Researcher: The target is a bacterial CMP deaminase, with this sequence: MLVSEKWDSRMMELARHVSGWSKDPSTKVGAVIARQDRTIESMGYNGFPRGVMDTIDRYANREEKYKLVVHAEANAILGARGSVEGMTLYCTLFPCCECAKLIIQSGIKEVVVPSMEKTERFYDSMKATEIMFREAGVKMRVVGQP

The starting design is an 82-residue minibinder: NKELEEELAIVIKMAKDIWDFQDKVQAARDAYFDAKEKENGELTEEEKAEKEAILDFLEALFWIYLHLRTRQIQLEDLLAQQ

This is the structural model for those sequences.
Amino acid sequence: MLVSEKWDSRMMELARHVSGWSKDPSTKVGAVIARQDRTIESMGYNGFPRGVMDTIDRYANREEKYKLVVHAEANAILGARGSVEGMTLYCTLFPCCECAKLIIQSGIKEVVVPSMEKTERFYDSMKATEIMFREAGVKMRVVGQP
Amino acid sequence: NKELEEELAIVIKMAKDIWDFQDKVQAARDAYFDAKEKENGELTEEEKAEKEAILDFLEALFWIYLHLRTRQIQLEDLLAQQ
């Protein structure tokens, strides 16, 4: 699987570059959606919706931030020019359960992340993501692993 | 600052132009190789290599686009601080 390891690393590098566009000072996430033929369909990073004031003080207020932020995965899916059915999503962070729902409903069939290690803070959400992906048939894997 | 605003306008246009171009290249690649597969059943090894070479070109275009967008965001931040 040497070719897929190189491909995963190249796509994750793109996603990490995209994450640097985020104005969130503490959490920067990037996502890239690739077609099965290895071309790029779309990309996204976490941020407030277009036209919503994205001042630093809003990002510093966690309760307000969580209400306003659109996750990188959601922005990538919504930014696609057409259907993402059957495509692979590369994300620099393990998807939360809300994004997992969007990933499934969009028809994405594979999700690649840098780590599946769960933090205590987000354990329940990450477990829900795993359950939903398993039941829906969305393959989830770590960069460079089958 | 007039110089920053002029650079920002150039970078925005270049980024849009690169994105639009890669989109057209991708569409042309799809149309060409899909037609070959329909007529011949599968691609020859030479045709597969040609298809792969276009993929590397598209990835290079994406990196150019990403660098332009990075510069755009830097310029927007500089202008907002004035």

Where does it sit on the target?

Modeller: The site spans a target helix running from Lys6 to Trp21, the strands and loop from Arg35 to Met43, and Arg81. The binder's second helix lies along the target helix, while its first faces Arg81 and the loop around Asp37. Every structure and effect described here is computed, not measured.

Researcher: Each step is compared with the incumbent, the best design so far. Before I order glutamate 59 to phenylalanine, does it hurt binding?

Modeller: No, it is predicted to help greatly. Glu59, on the binder's second helix, forms a salt bridge with target Arg10. Phenylalanine instead packs against target Trp7, Arg10 and Leu14. The pose shifts, and binder Leu55 also reaches Trp7. Covering this largely nonpolar patch is probably worth more than the charge pair. This variant becomes the incumbent.

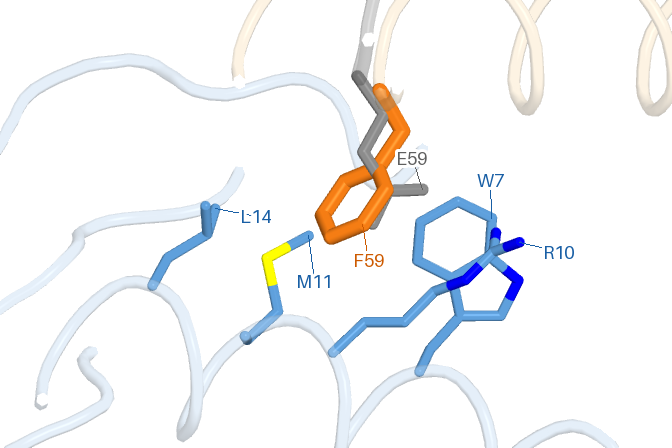
Glutamate 59 to phenylalanine, with the old side chain gray, the new one orange, and target Trp7, Arg10, Met11 and Leu14 blue. These views use one predicted model apiece and draw its polar contacts as dashes; the description keeps to bonds found in a majority of the models.

Researcher: Would the tryptophan 63 to lysine variant bind less well than the incumbent?

Modeller: No, about as well, by the prediction. One turn further along the helix, Trp63 rests against target Glu13, Leu14 and His17. Lysine trades that packing for a salt bridge with Glu13, which may offset the loss. The incumbent keeps Trp63.

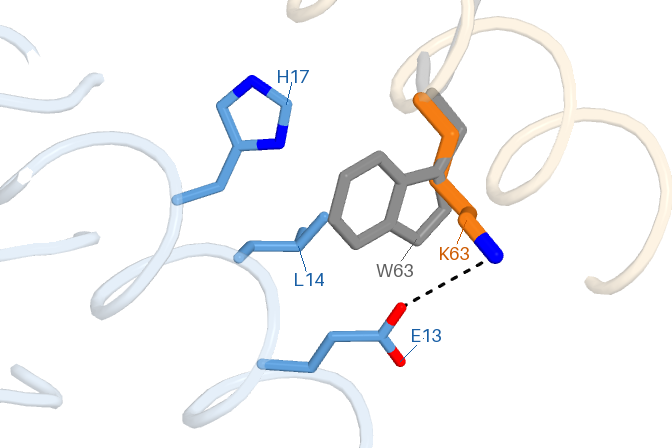
Tryptophan 63 to lysine, beside target Glu13, Leu14 and His17.

Researcher: Good or bad for binding: leucine 66 to glutamate?

Modeller: Very bad, in the prediction. Leu66, also on the second helix, nestles among target Leu14, His17, Val18, Trp21 and Met43. The glutamate variant cannot be placed reliably, so its contacts are unknown. The likely problem is the cost of burying a charge in a mostly hydrophobic pocket. Leucine stays.

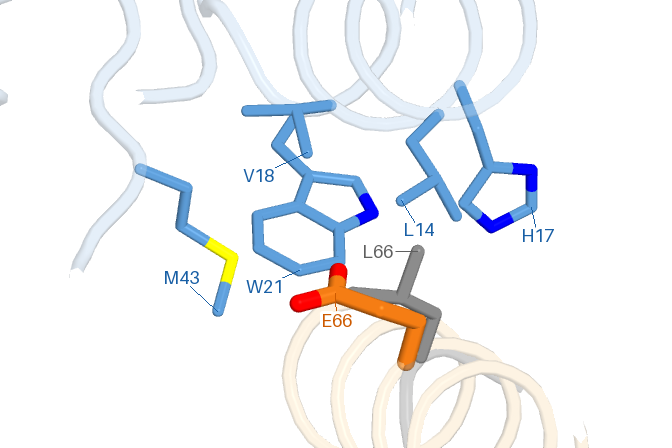
Leucine 66 to glutamate, laid onto the earlier pose, with target Leu14, His17, Val18, Trp21 and Met43.

Researcher: Does histidine 67 to threonine compromise binding?

Modeller: No, predicted binding matches the incumbent's. Binder His67 only grazes target His17, and threonine makes no lasting contact, so there seems to be little at stake here. The mutation is not carried forward.

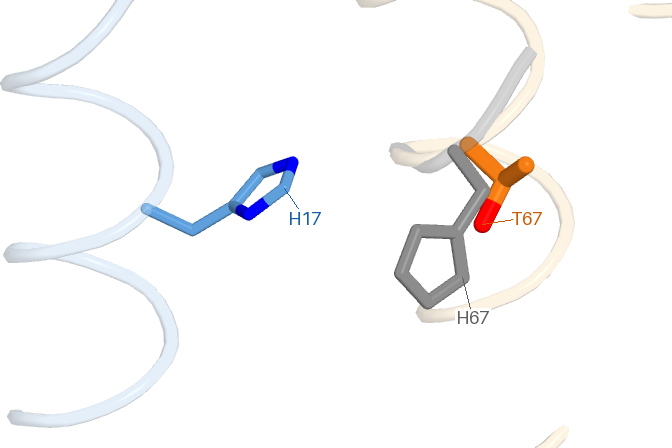
Histidine 67 to threonine, near target His17.

Researcher: If the incumbent acquires aspartate 56 to tryptophan, which way does binding move?

Modeller: Sharply downward, the prediction says. Asp56, on the binder's second helix, forms salt bridges with target Lys6 and Arg10. Tryptophan gives up both and finds no stable partner, and the pose shifts. These two basic residues appear to need an acid opposite them. Asp56 is retained.

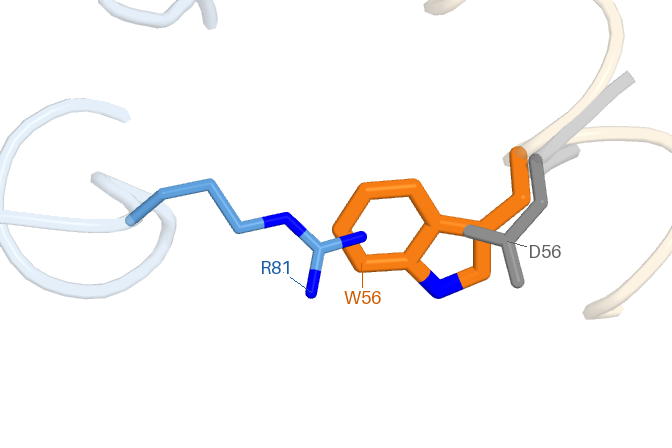
Aspartate 56 to tryptophan, with the old binder laid onto the new pose and target Arg81 drawn.

Researcher: Tighter or looser binding after tryptophan 63 to glutamate?

Modeller: Neither, really, as modelled. The ring's packing against target Glu13, Leu14 and His17 gives way to a faint contact with Leu14, while binder His67 now leans on His17. Since both charges are tolerated at 63, the large ring probably contributes less than its contacts suggest. The incumbent stands.

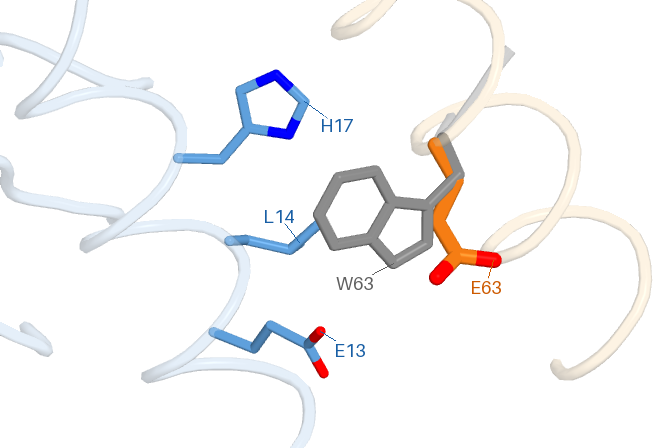
Tryptophan 63 to glutamate, with target Glu13, Leu14 and His17.

Researcher: Before aspartate 56 to glutamate goes on the order sheet, does it hurt binding?

Modeller: No, it actually improves predicted binding. Glutamate forms the same salt bridges with target Lys6 and Arg10, so the partners alone don't explain the gain. Its extra methylene may let the carboxylate reach them with better geometry. Glu56 joins Phe59 in the incumbent.

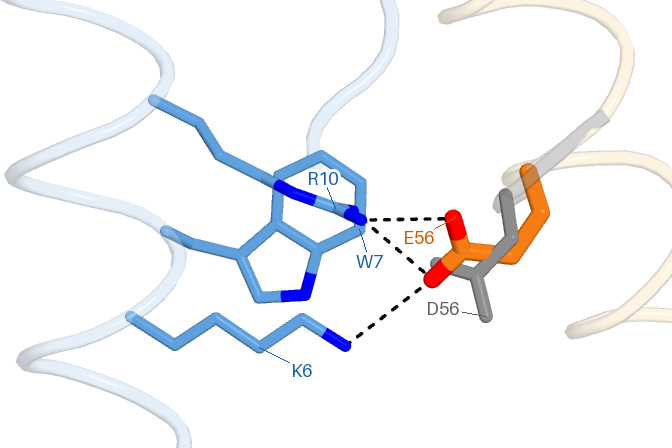
Aspartate 56 to glutamate, with target Lys6, Trp7 and Arg10.

Researcher: Would a variant with both aspartate 23 to tryptophan and phenylalanine 59 to aspartate bind less well?

Modeller: Yes, it is expected to bind far less well. On the first helix, position 23 loses its salt bridge with target Arg81, though tryptophan lies against that arginine and target Glu41. Asp59 still touches target Trp7 and pairs with Arg10, but loses Leu14. Binder Glu56 also loses its bridge to Arg10.

New contacts from binder Glu52 and Glu56 to target Trp7, and from binder Trp63 to Arg10, do not make up the difference. The result fits the earlier preference for a ring over an acid at 59, but I can't divide the loss between the mutations. Neither is kept.

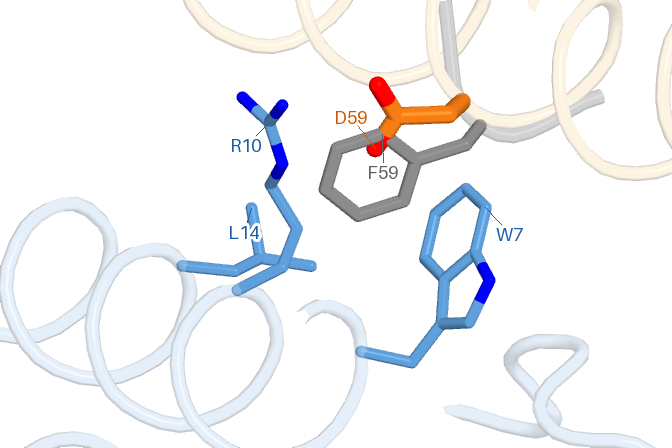
Phenylalanine 59 to aspartate, with target Trp7, Arg10 and Leu14.

Researcher: Is glutamate 52 to alanine good or bad for binding?

Modeller: Bad, by a large computed margin. In the incumbent, Glu52 on the second helix only brushes target Trp7 and Arg38, and the alanine variant has no dependable pose. Such light contacts don't explain the loss, although longer-range attraction to this basic part of the target might matter. Glu52 stays.

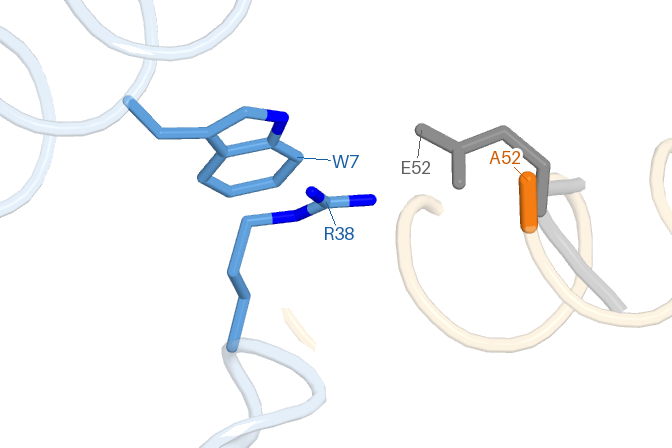
Glutamate 52 to alanine, laid onto the earlier pose, with target Trp7 and Arg38.

Researcher: Does leucine 66 to methionine compromise binding relative to the incumbent?

Modeller: No, the two are about level in the prediction. Like leucine, methionine fits against target Leu14, His17, Val18, Trp21 and Met43. A flexible nonpolar side chain of similar size apparently fills the pocket equally well. The incumbent keeps leucine.

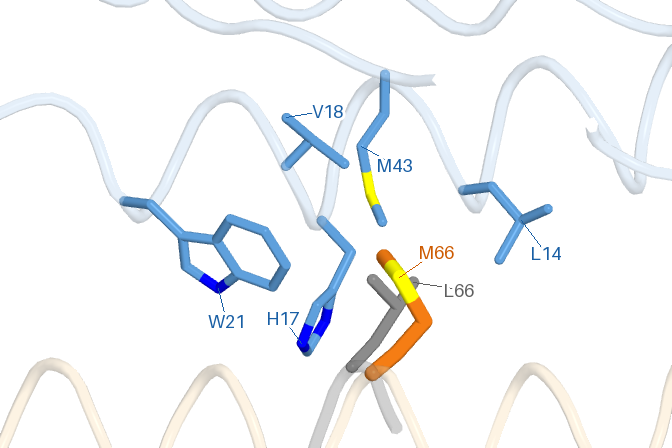
Leucine 66 to methionine, among target Leu14, His17, Val18, Trp21 and Met43.

Researcher: Suppose the incumbent takes on arginine 29 to leucine. Where does binding go?

Modeller: Downward, as modelled. Arg29, on the binder's first helix, forms a salt bridge with target Asp37, which leucine scarcely reaches. Binder Leu55 also comes off target Arg38. Binder Trp19, Asp20 and Asp23 gain contacts with target Glu41, Arg81 and Arg35, respectively, but the lost charge pair probably matters more. Arg29 remains.

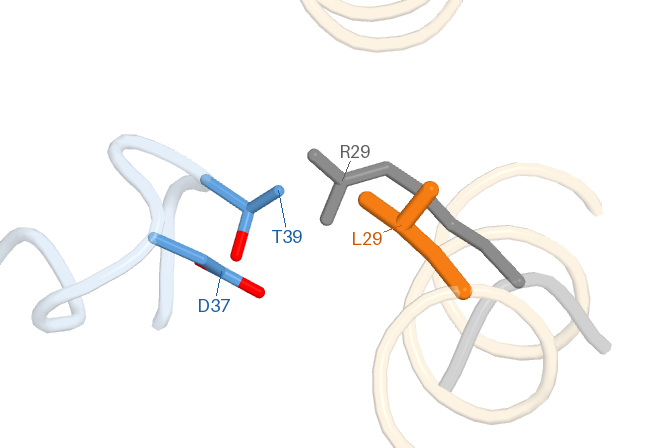
Arginine 29 to leucine, near target Asp37 and Thr39.

Researcher: Tighter or looser after glutamate 3 to proline together with glutamine 26 to lysine?

Modeller: Tighter, according to the prediction. Both lie in the first helix, where position 3 has no persistent target contact before or after. Gln26 touches and hydrogen-bonds to target Thr39. Lysine gives up the hydrogen bond, lies along target Arg35 and Thr39, and forms a salt bridge with Asp37.

That bridge plausibly outweighs the repulsion from nearby Arg35, but neither mutation is tested alone, so the credit belongs to the pair. Both enter the incumbent.

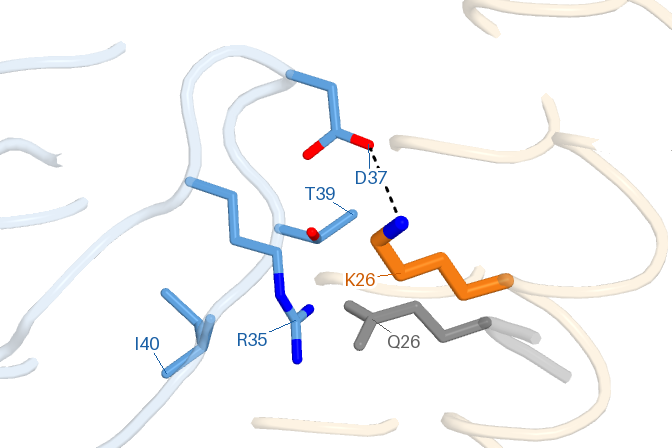
Glutamine 26 to lysine, with target Arg35, Asp37, Thr39 and Ile40.

Researcher: If I order leucine 66 to valine, does binding suffer?

Modeller: No, the predicted effect is essentially neutral. In this incumbent, Leu66 contacts target Leu14, His17, Trp21 and Met43. The shorter valine loses Leu14 but holds the rest, which suggests the pocket accepts a smaller residue that is still nonpolar. The incumbent is unchanged.

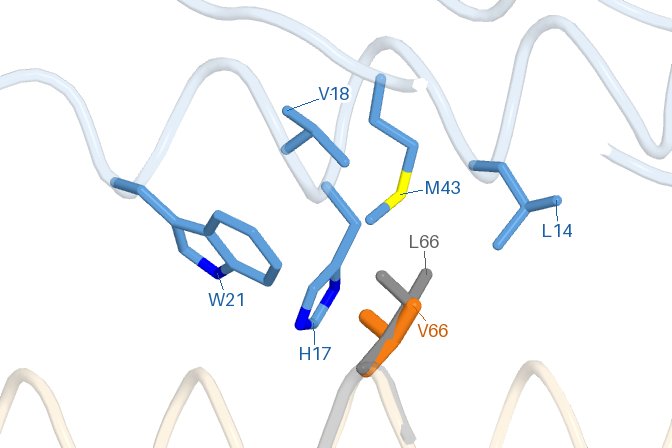
Leucine 66 to valine, with target Leu14, His17, Val18, Trp21 and Met43.

Researcher: Would leucine 66 to histidine bind less well than the incumbent?

Modeller: Yes, much less well in the prediction. Histidine hydrogen-bonds to target His17 and still packs with His17 and Trp21, but loses Leu14 and Met43. Binder Phe59 also slips off Leu14. As with glutamate, a polar group seems poorly suited to this pocket, even with a hydrogen bond available. Leu66 stays.

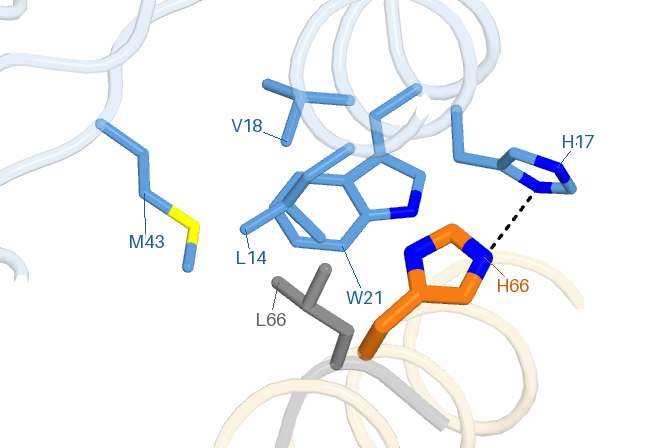
Leucine 66 to histidine, with target Leu14, His17, Val18, Trp21 and Met43.

Researcher: Good or bad: leucine 58 to serine?

Modeller: Neither, as computed. Leu58, on the second helix, just skims target Thr39, and serine has no regular contact. The position looks peripheral to the interface, and the mutation is not adopted.

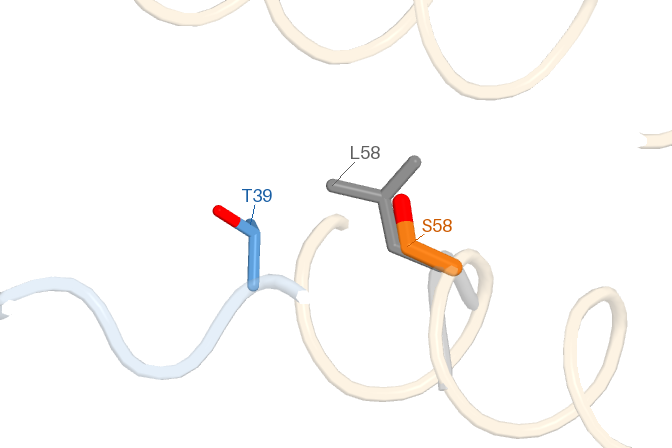
Leucine 58 to serine, near target Thr39.

Researcher: Does leucine 55 to glutamine compromise binding?

Modeller: No, it is expected to match the incumbent. Binder Leu55 sits against target Trp7 and Arg38. Glutamine keeps the Trp7 contact and hydrogen-bonds to the backbone of Arg38, perhaps an even exchange for the lost packing. Leu55 is retained.

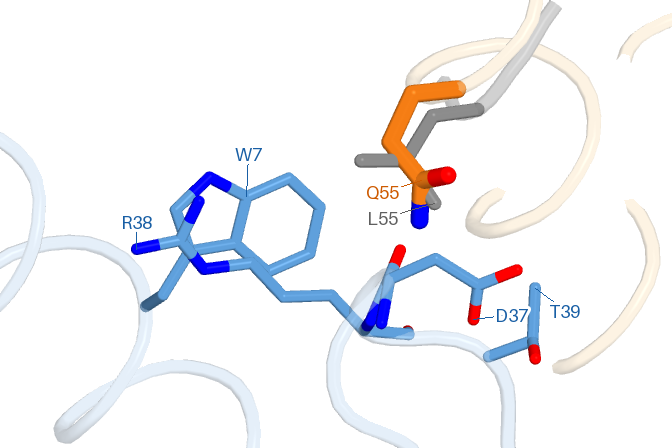
Leucine 55 to glutamine, with target Trp7, Asp37, Arg38 and Thr39.

Researcher: If the incumbent acquires threonine 70 to alanine, which direction does binding move?

Modeller: Probably nowhere; the prediction stays flat. Thr70, on the second helix, hydrogen-bonds to target His17 and Trp21, whereas alanine simply rests against Trp21. Elsewhere, binder Glu52 gains a salt bridge with target Lys6, and binder Ile73 meets target Tyr45. Those gains may compensate, or the hydrogen bonds may offer little over bonds to water. Thr70 stays.

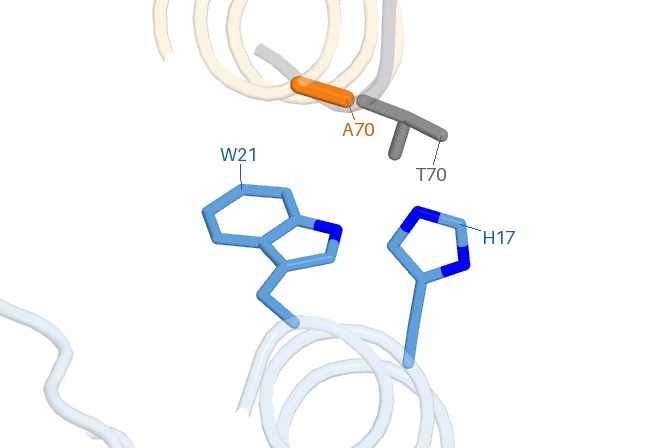
Threonine 70 to alanine, beside target His17 and Trp21.

Researcher: Which design ranks best overall?

Modeller: The one carrying Pro3, Lys26, Glu56 and Phe59. It is predicted to bind far better than the start, and its interface is modelled with confidence. Its sequence is: NKPLEEELAIVIKMAKDIWDFQDKVKAARDAYFDAKEKENGELTEEEKAEKEAILEFLFALFWIYLHLRTRQIQLEDLLAQQ

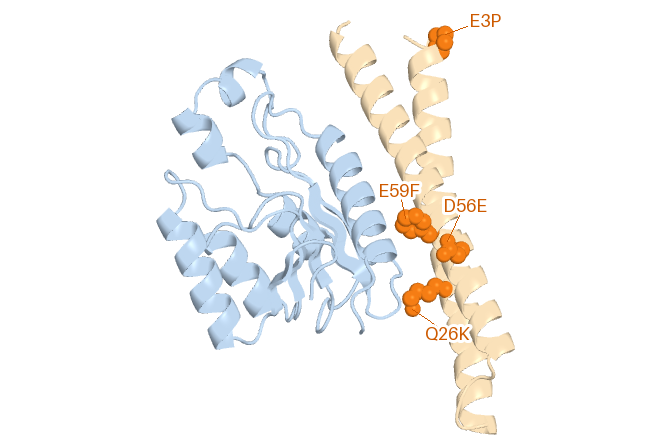
The final complex, with the target pale blue, the binder pale orange, and side chains that differ from the start as orange spheres.

Researcher: What does this target want from a binder?

Modeller: The predictions favor a nonpolar stripe along the binder's second helix, with phenylalanine at 59 covering target Trp7, Arg10 and Leu14, and leucine, methionine or valine at 66 against target Trp21 and Met43. Binder Phe62, Tyr65, Arg69 and Ile73 extend that packing, though no step tests them.

Around the stripe, they favor complementary charges. Position 56 does best with an acid facing target Lys6 and Arg10, preferably glutamate, and Glu52 is worth keeping despite its light contacts. Target Asp37 is well served by binder Arg29 and probably Lys26, which is assessed only alongside Pro3. Binder Asp20 and Asp23 pair with target Arg81, but their separate worth is unknown.

Binder positions 55, 58, 63, 67 and 70 tolerate the substitutions tried. The predictions argue against a charged or polar residue at 66, an acid in place of the ring at 59, and removing the charge at 29, 52 or 56.